# Reading a minibinder interface with a YkgJ family protein

The starting design is a 64-residue, mostly helical minibinder with no reliable predicted placement on its target, a bacterial YkgJ family cysteine cluster protein. All structures and outcomes here are computed, with no experimental confirmation.

Target: MTTPKTNTPKRLQFPGDERRNPWLPLLLEAYYWGDKGVYEGIKRRLKRGEKLACKKGCSSCCHTHSTIPVYPLEVVGIYWFADQKIHGEIRKKLSAKLLSHTSKGPCPFLIDGACSIHPMRPLACRHFNVFNKPCAEGEDPFFTRRRDVLTPIESYKEKALMKMLPFHGIKDKKIAKDTVRSGIINQQVKNLLEIDWKNLGIRLSLSVKLK

Starting design: MTEEEFLKIFEKAFKKAFKGVDGPVFESLRKALSERSSEAGKRTPRFQFLFAGKEELEELRREQ

A model of the two together, with the target as the first chain:
Amino acid sequence: MTTPKTNTPKRLQFPGDERRNPWLPLLLEAYYWGDKGVYEGIKRRLKRGEKLACKKGCSSCCHTHSTIPVYPLEVVGIYWFADQKIHGEIRKKLSAKLLSHTSKGPCPFLIDGACSIHPMRPLACRHFNVFNKPCAEGEDPFFTRRRDVLTPIESYKEKALMKMLPFHGIKDKKIAKDTVRSGIINQQVKNLLEIDWKNLGIRLSLSVKLK
Amino acid sequence: MTEEEFLKIFEKAFKKAFKGVDGPVFESLRKALSERSSEAGKRTPRFQFLFAGKEELEELRREQ
């Protein structure tokens, strides 16, 4: 997915896959609302005269960030995309990287300078945007110049998180809102880098052999 | 809803969604997701900045 952050975001579509996987529309809606919040936030900063430093193809945060928060449905989405949509040489490289991954960076999904799961990248990665100066080598602007880092717009963040809750049997809008606002949904947040990706790596290697 | 109840719902939905996922592969992923991510993981400054809920933030501030 190449959604320029200065253009109106589009809801990503996988029609056949969405029919087969009822959880997938939920995740895609969450990402759509997350992307809309990012777009609006960037638009406001640009109107104030700031410049977006993040560019398509940048992998600085994939190298430097030690914590990448992910919700359980996002983990399902990553697993699905890697297994069903990544083929060929990239699949082989990803398999090897997942098998050798430790709890530290770089992100195991960074392959050949690009995020191999870009269409299904986590909300955290979608939201992380830096203004004014590009990231220096090894720099995490969240710690060195937080004022240059995009701040979430609460209403969009709330809607994005609520879209995932029907996956967990929470269909009532009021209950969903309370679940997000209280932080109960956050009890299940994991660090992507600390997840044991070994079995995904093995699964990817088996499919490579069959092709 | 408790964390344990949430994980059971997650497990059921995940198994339903991934018919082609082998039992051992699924159990390994479920174990990884159910292992204690430290409470510190969700309290890291980056997480708080991005995803803490309004009421959750108020609660965290009172603890300081």

Each candidate edits the working design, the best binder so far, and is compared with it.

## 1. Positions 1, 44 and 55

What follows from M to T at position 1, T to L at position 44 and E to Q at position 55? The calculation is essentially indifferent, so the working design stays.

In the binder's loops, T1 finds no lasting partner and L44 rests against target T67. In helix 5, Q55 grazes target R181 and S182.

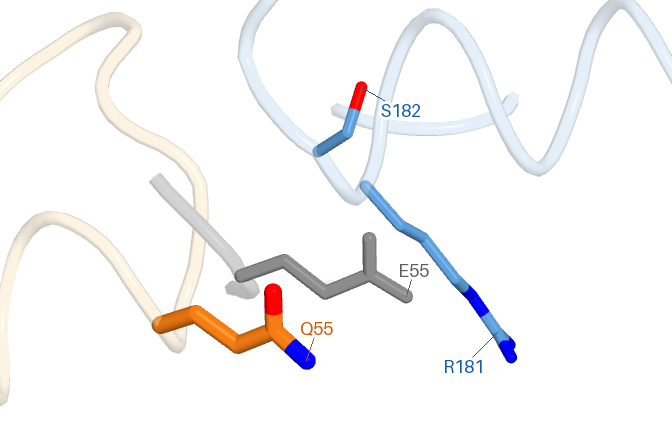
E to Q at position 55 with target R181 and S182, the old side chain in gray, the new in orange and target residues in blue. Dashes in these pictures mark polar contacts in a single prediction; the text follows the consensus of the predictions, so the two can differ.

## 2. Positions 18, 22 and 50

How about F to I at position 18, D to W at position 22 and L to E at position 50? This candidate is disfavored by the calculation.

The edits lie in helix 1, a loop and helix 4, respectively. Neither design docks reliably, so contacts cannot explain the result.

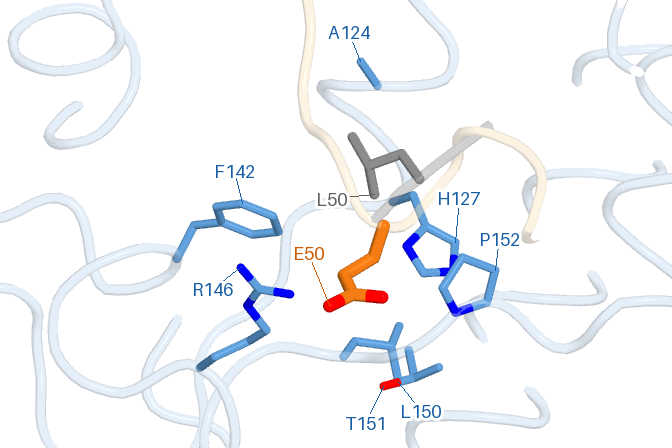
L to E at position 50, with target A124, H127 and F142.

## 3. Position 24

What does P to E at position 24 do? It is expected to enhance affinity greatly, and the candidate becomes the working design.

The binder now has a defined placement, yet its E24 makes no consistent target contact. Proline restricts the backbone, so replacing it may help helix 2 settle.

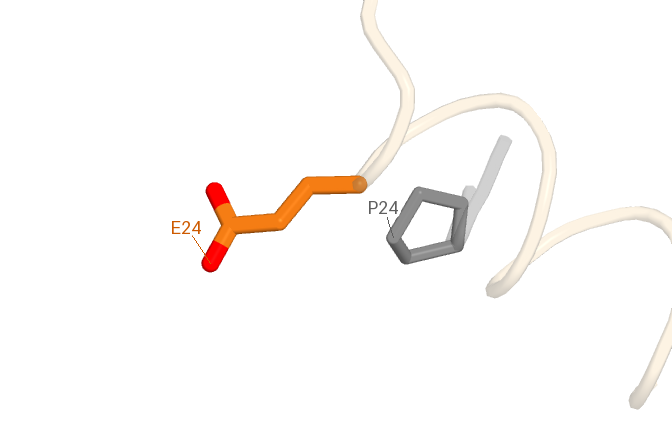
P to E at position 24, the old binder overlaid on the new pose, with no target residue close enough to draw.

## 4. Position 53

How does G to S at position 53 fare? By the model, the candidate is far less likely to bind.

The loop glycine skims target V180, R181 and N186, whereas serine presses against R181 and hydrogen-bonds to its backbone. Helix 1 contacts also shift: binder F14 and F18 lose target F167, while binder A13 gains it. That rearrangement may outweigh the new bond in this setting.

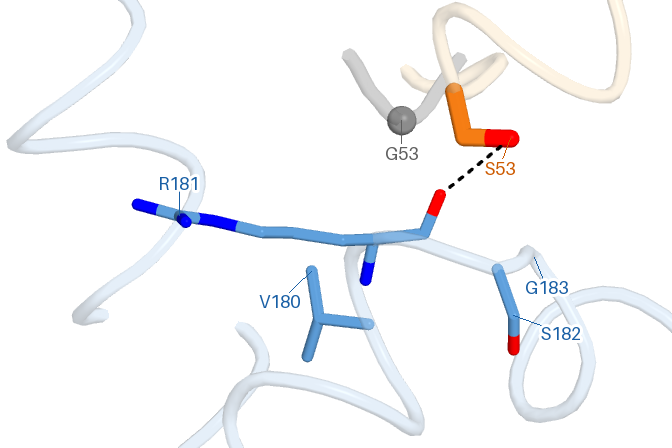
G to S at position 53, with target V180 through G183.

## 5. Positions 3 and 41

What about E to L at position 3 with G to V at position 41? The pair is expected to reduce affinity.

In helix 1, leucine still touches target Q187 but loses glutamate's hydrogen bond. In helix 3, glycine only brushes target T67, while valine meets P69 and V189 through N191. Binder D22 also loses its salt bridge to target R203. Neither edit can be blamed alone.

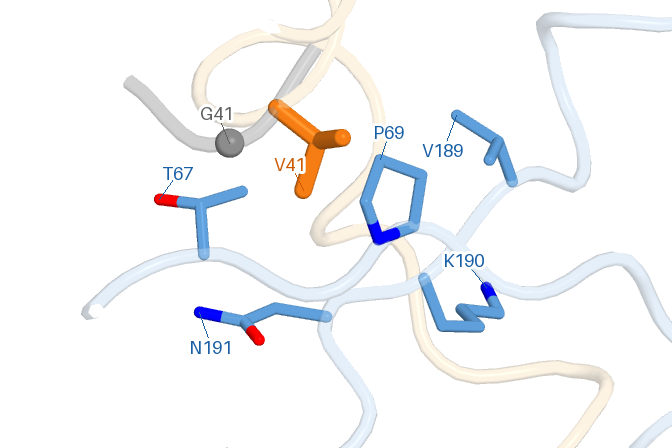
G to V at position 41, with target T67, P69 and V189 through N191.

## 6. Position 47

Where does F to R at position 47 lead? It is strongly disfavored by the calculation.

This helix 4 phenylalanine lies against target P69, N186 and V189. With arginine, the binder's placement becomes uncertain, suggesting that a charge suits this largely nonpolar patch poorly.

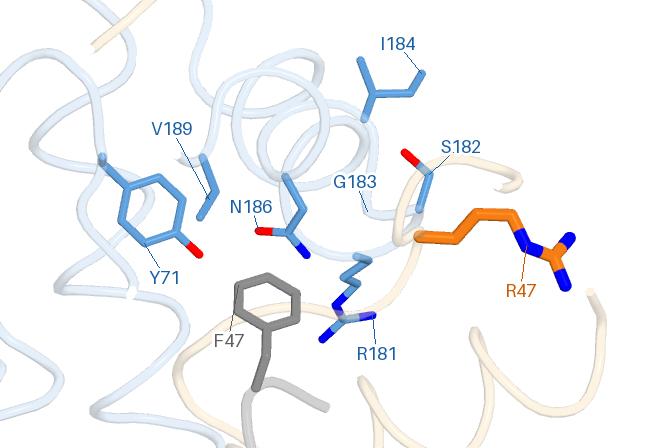
F to R at position 47, overlaid on the earlier pose, with target Y71, N186 and V189.

## 7. Positions 18 and 33

What comes of F to Y at position 18 and L to G at position 33? Together they are expected to reduce affinity sharply.

Binder F18 contacts target W23, V76 and F167, while binder L33, in helix 2, covers target P72 and V75. The candidate no longer docks reliably. Glycine removes a nonpolar side chain and may loosen the helix, though tyrosine could contribute too.

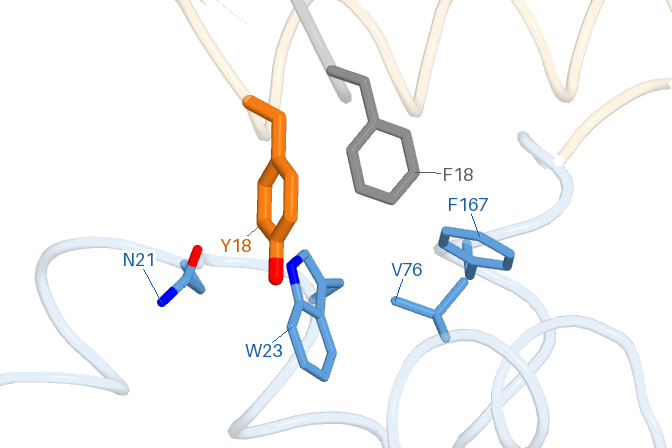
F to Y at position 18, overlaid on the earlier pose, with target W23, V76 and F167.

## 8. Positions 6, 53 and 56

And F to V at position 6, G to Y at position 53 and E to G at position 56? Binding is much less likely, by the model.

Binder F6, in helix 1, nestles among target residues including L165, I170, I184 and I185. Binder E56, in helix 5, hydrogen-bonds to target N186. The candidate has no dependable placement, perhaps from trimming these side chains or crowding the loop with tyrosine.

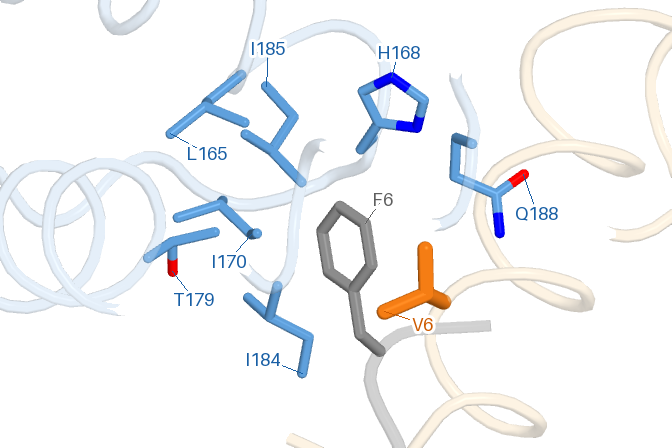
F to V at position 6, with target L165, I170, I184 and I185.

## 9. Positions 17, 50 and 55

What happens with A to L at position 17, L to K at position 50 and E to D at position 55? The calculation heavily disfavors them.

Beforehand, binder A17 grazes target F167, binder L50 meets target A124 and H127, and binder E55 lies along target R181. Afterward, docking is uncertain. Burying lysine's charge is one plausible cost, but no edit is isolated.

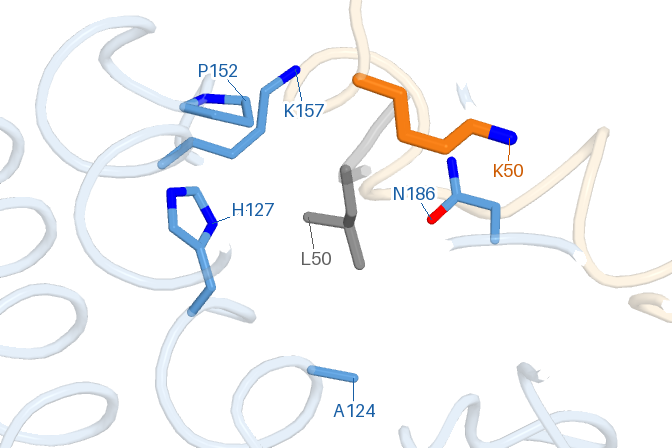
L to K at position 50, overlaid on the earlier pose, with target A124, H127 and K157.

## 10. Position 47

What is the effect of F to E at position 47? It is expected to reduce affinity greatly.

The ring that meets target P69, N186 and V189 is gone, and so is any reliable placement. Both charges fare badly here, which points to a need for nonpolar bulk.

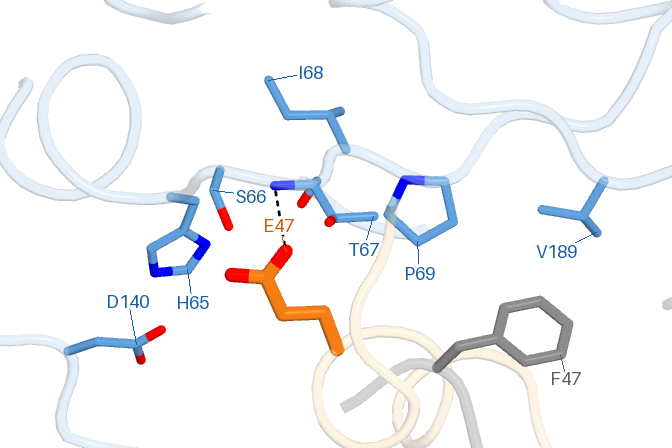
F to E at position 47, with target P69, D140 and V189.

## 11. Position 28

How does S to T at position 28 turn out? The model rates it less likely to bind.

Serine in helix 2 sits against target Y79, whereas threonine only skims Y79, I195, D196 and N199. Binder F18 also loses target V76. The branched side chain may fit less comfortably.

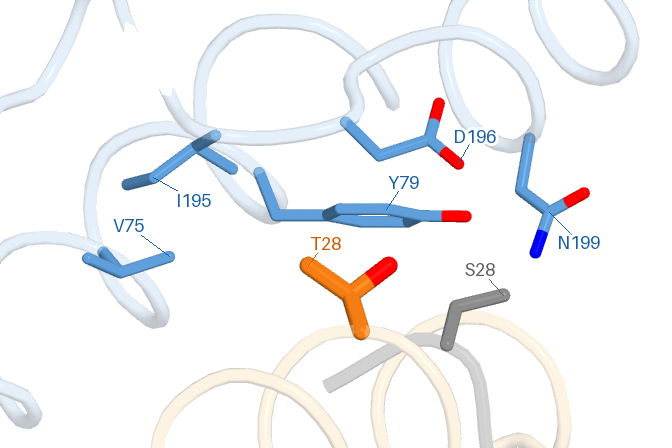
S to T at position 28, with target Y79, I195, D196 and N199.

## 12. Positions 7, 32 and 34

What do L to M at position 7, A to W at position 32 and S to R at position 34 bring? The set is strongly disfavored by the calculation.

Glancing contacts become firmer for binder M7, in helix 1, at target Q188, and for binder W32, in helix 2, at target K190 and I195. Position 34 stays marginal. Among other shifts, binder F18 loses target F167 and the salt bridge to target R203 breaks, so added bulk may disturb the wider fit.

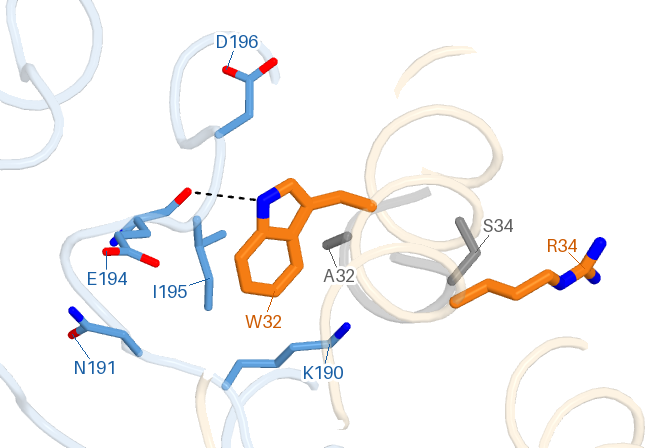
A to W at position 32 and S to R at position 34, with target K190 and I195.

## 13. Positions 28, 49 and 58

What if S to T at position 28 joins F to Y at position 49 and E to R at position 58? The combination is expected to reduce affinity.

Binder T28 adds a hydrogen bond to target N199. In helix 4, Y49 keeps target F142, T151 and P152 and bonds to the V149 backbone, but loses L150. Position 58, in helix 5, remains unengaged. These contacts do not clearly explain the decline.

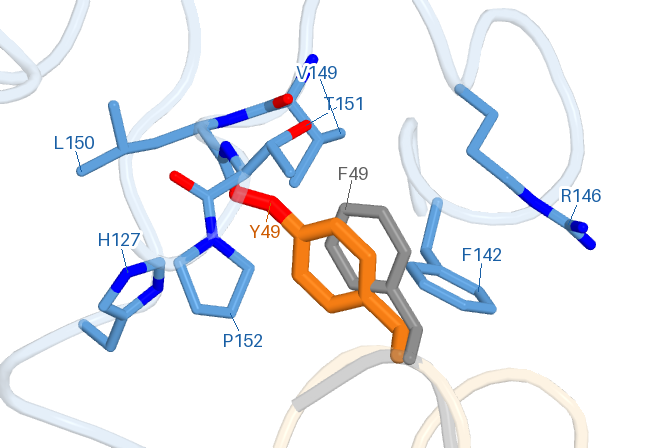
F to Y at position 49, with target F142 and V149 through P152.

## 14. Position 10

How is F to K at position 10 received? It is disfavored by the calculation.

The helix 1 ring touches target P72, F167, H168 and Q188. Lysine keeps the last two and hydrogen-bonds to Q188, which apparently cannot repay the lost nonpolar contacts.

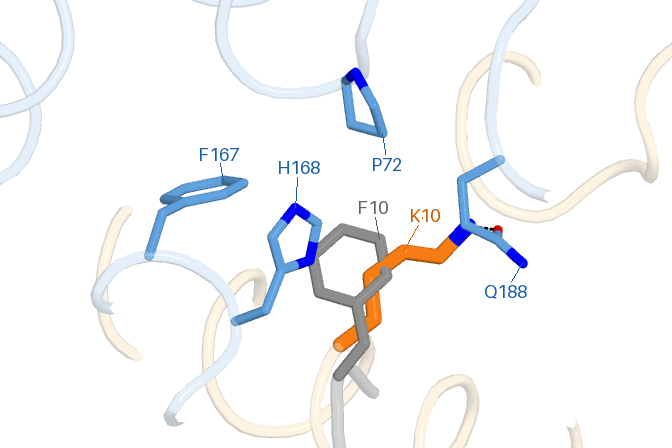
F to K at position 10, with target P72, F167, H168 and Q188.

## 15. Positions 18, 41 and 42

What results from F to M at position 18, G to V at position 41 and K to R at position 42? By the model, this candidate is far more likely to bind, and all three edits enter the working design.

Methionine keeps only target V76 of the ring's partners. In helix 3, light touches give way to firmer ones: binder V41 meets target K190 and N191, and binder R42 meets target N186. Binder R46 also gains a hydrogen bond to target H65. A better seated helix 3 may explain the gain, but V41 also appears in the disfavored candidate 5, so credit belongs to the set.

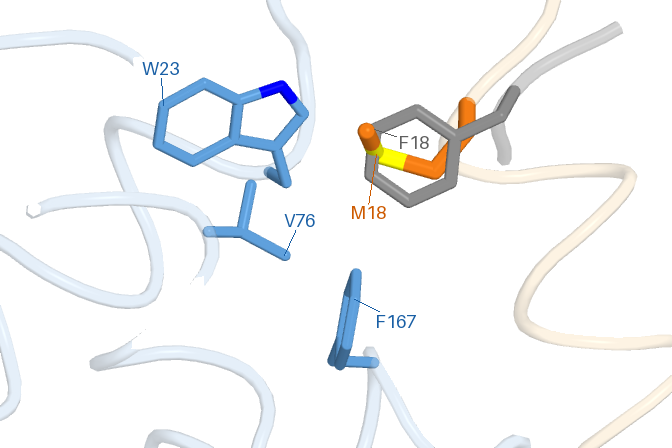
F to M at position 18, with target W23, V76 and F167.

## 16. Positions 34 and 53

How do S to I at position 34 and G to S at position 53 fare together? The calculation favors them, and both are carried forward.

Position 34 gives up a backbone hydrogen bond to target Q188, and binder S53 skims the target much as glycine does. Elsewhere, binder R36 and S38 gain hydrogen bonds to target K190 and N186, respectively, while the salt bridge to target R203 is lost. S53 alone is strongly disfavored in candidate 4, so its effect probably depends on the surrounding sequence.

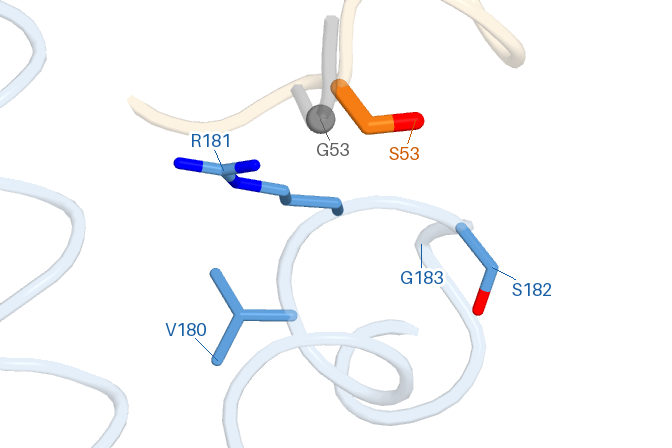
G to S at position 53, with target V180, R181, S182 and G183.

## What this target wants

Candidate 16 is the overall best, strongly favored over the start and confidently placed in the prediction. It carries the new residues M18, E24, I34, V41, R42 and S53.

Final design: MTEEEFLKIFEKAFKKAMKGVDGEVFESLRKALIERSSEAVRRTPRFQFLFASKEELEELRREQ

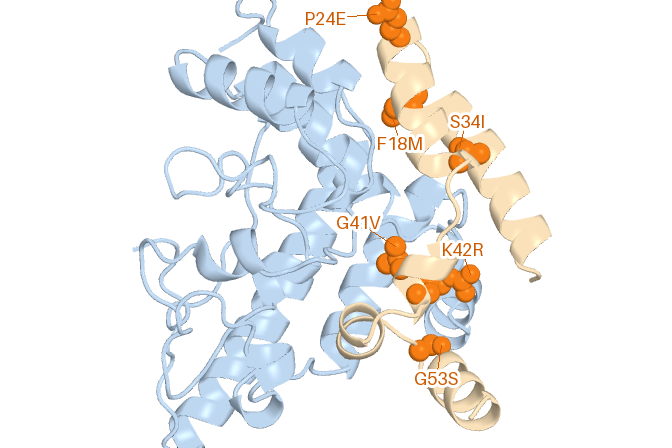
The final complex, target pale blue and binder pale orange, with side chains that differ from the start as orange spheres.

The predictions favor large nonpolar side chains at the main contacts. Binder F6 sits among target L165, I170, I184 and I185, binder F10 against target P72 and F167, and binder L33 against target P72 and V75. Helix 4 supplies F47, F49, L50 and F51 to the target surface around P69, A124 and F142. Single edits support F10 and F47; the others rest on contacts or combined edits.

Around this core, the predictions favor glutamate over proline at position 24, serine over threonine at 28, M18, V41 and R42 as a group, and I34 with S53 on that background. Binder S38, R46 and E56 provide polar links, including a salt bridge from R46 to target D140.

The predictions argue against lysine at position 10 and either charge at 47. They also caution against pursuing an extra hydrogen bond at the expense of existing nonpolar contacts.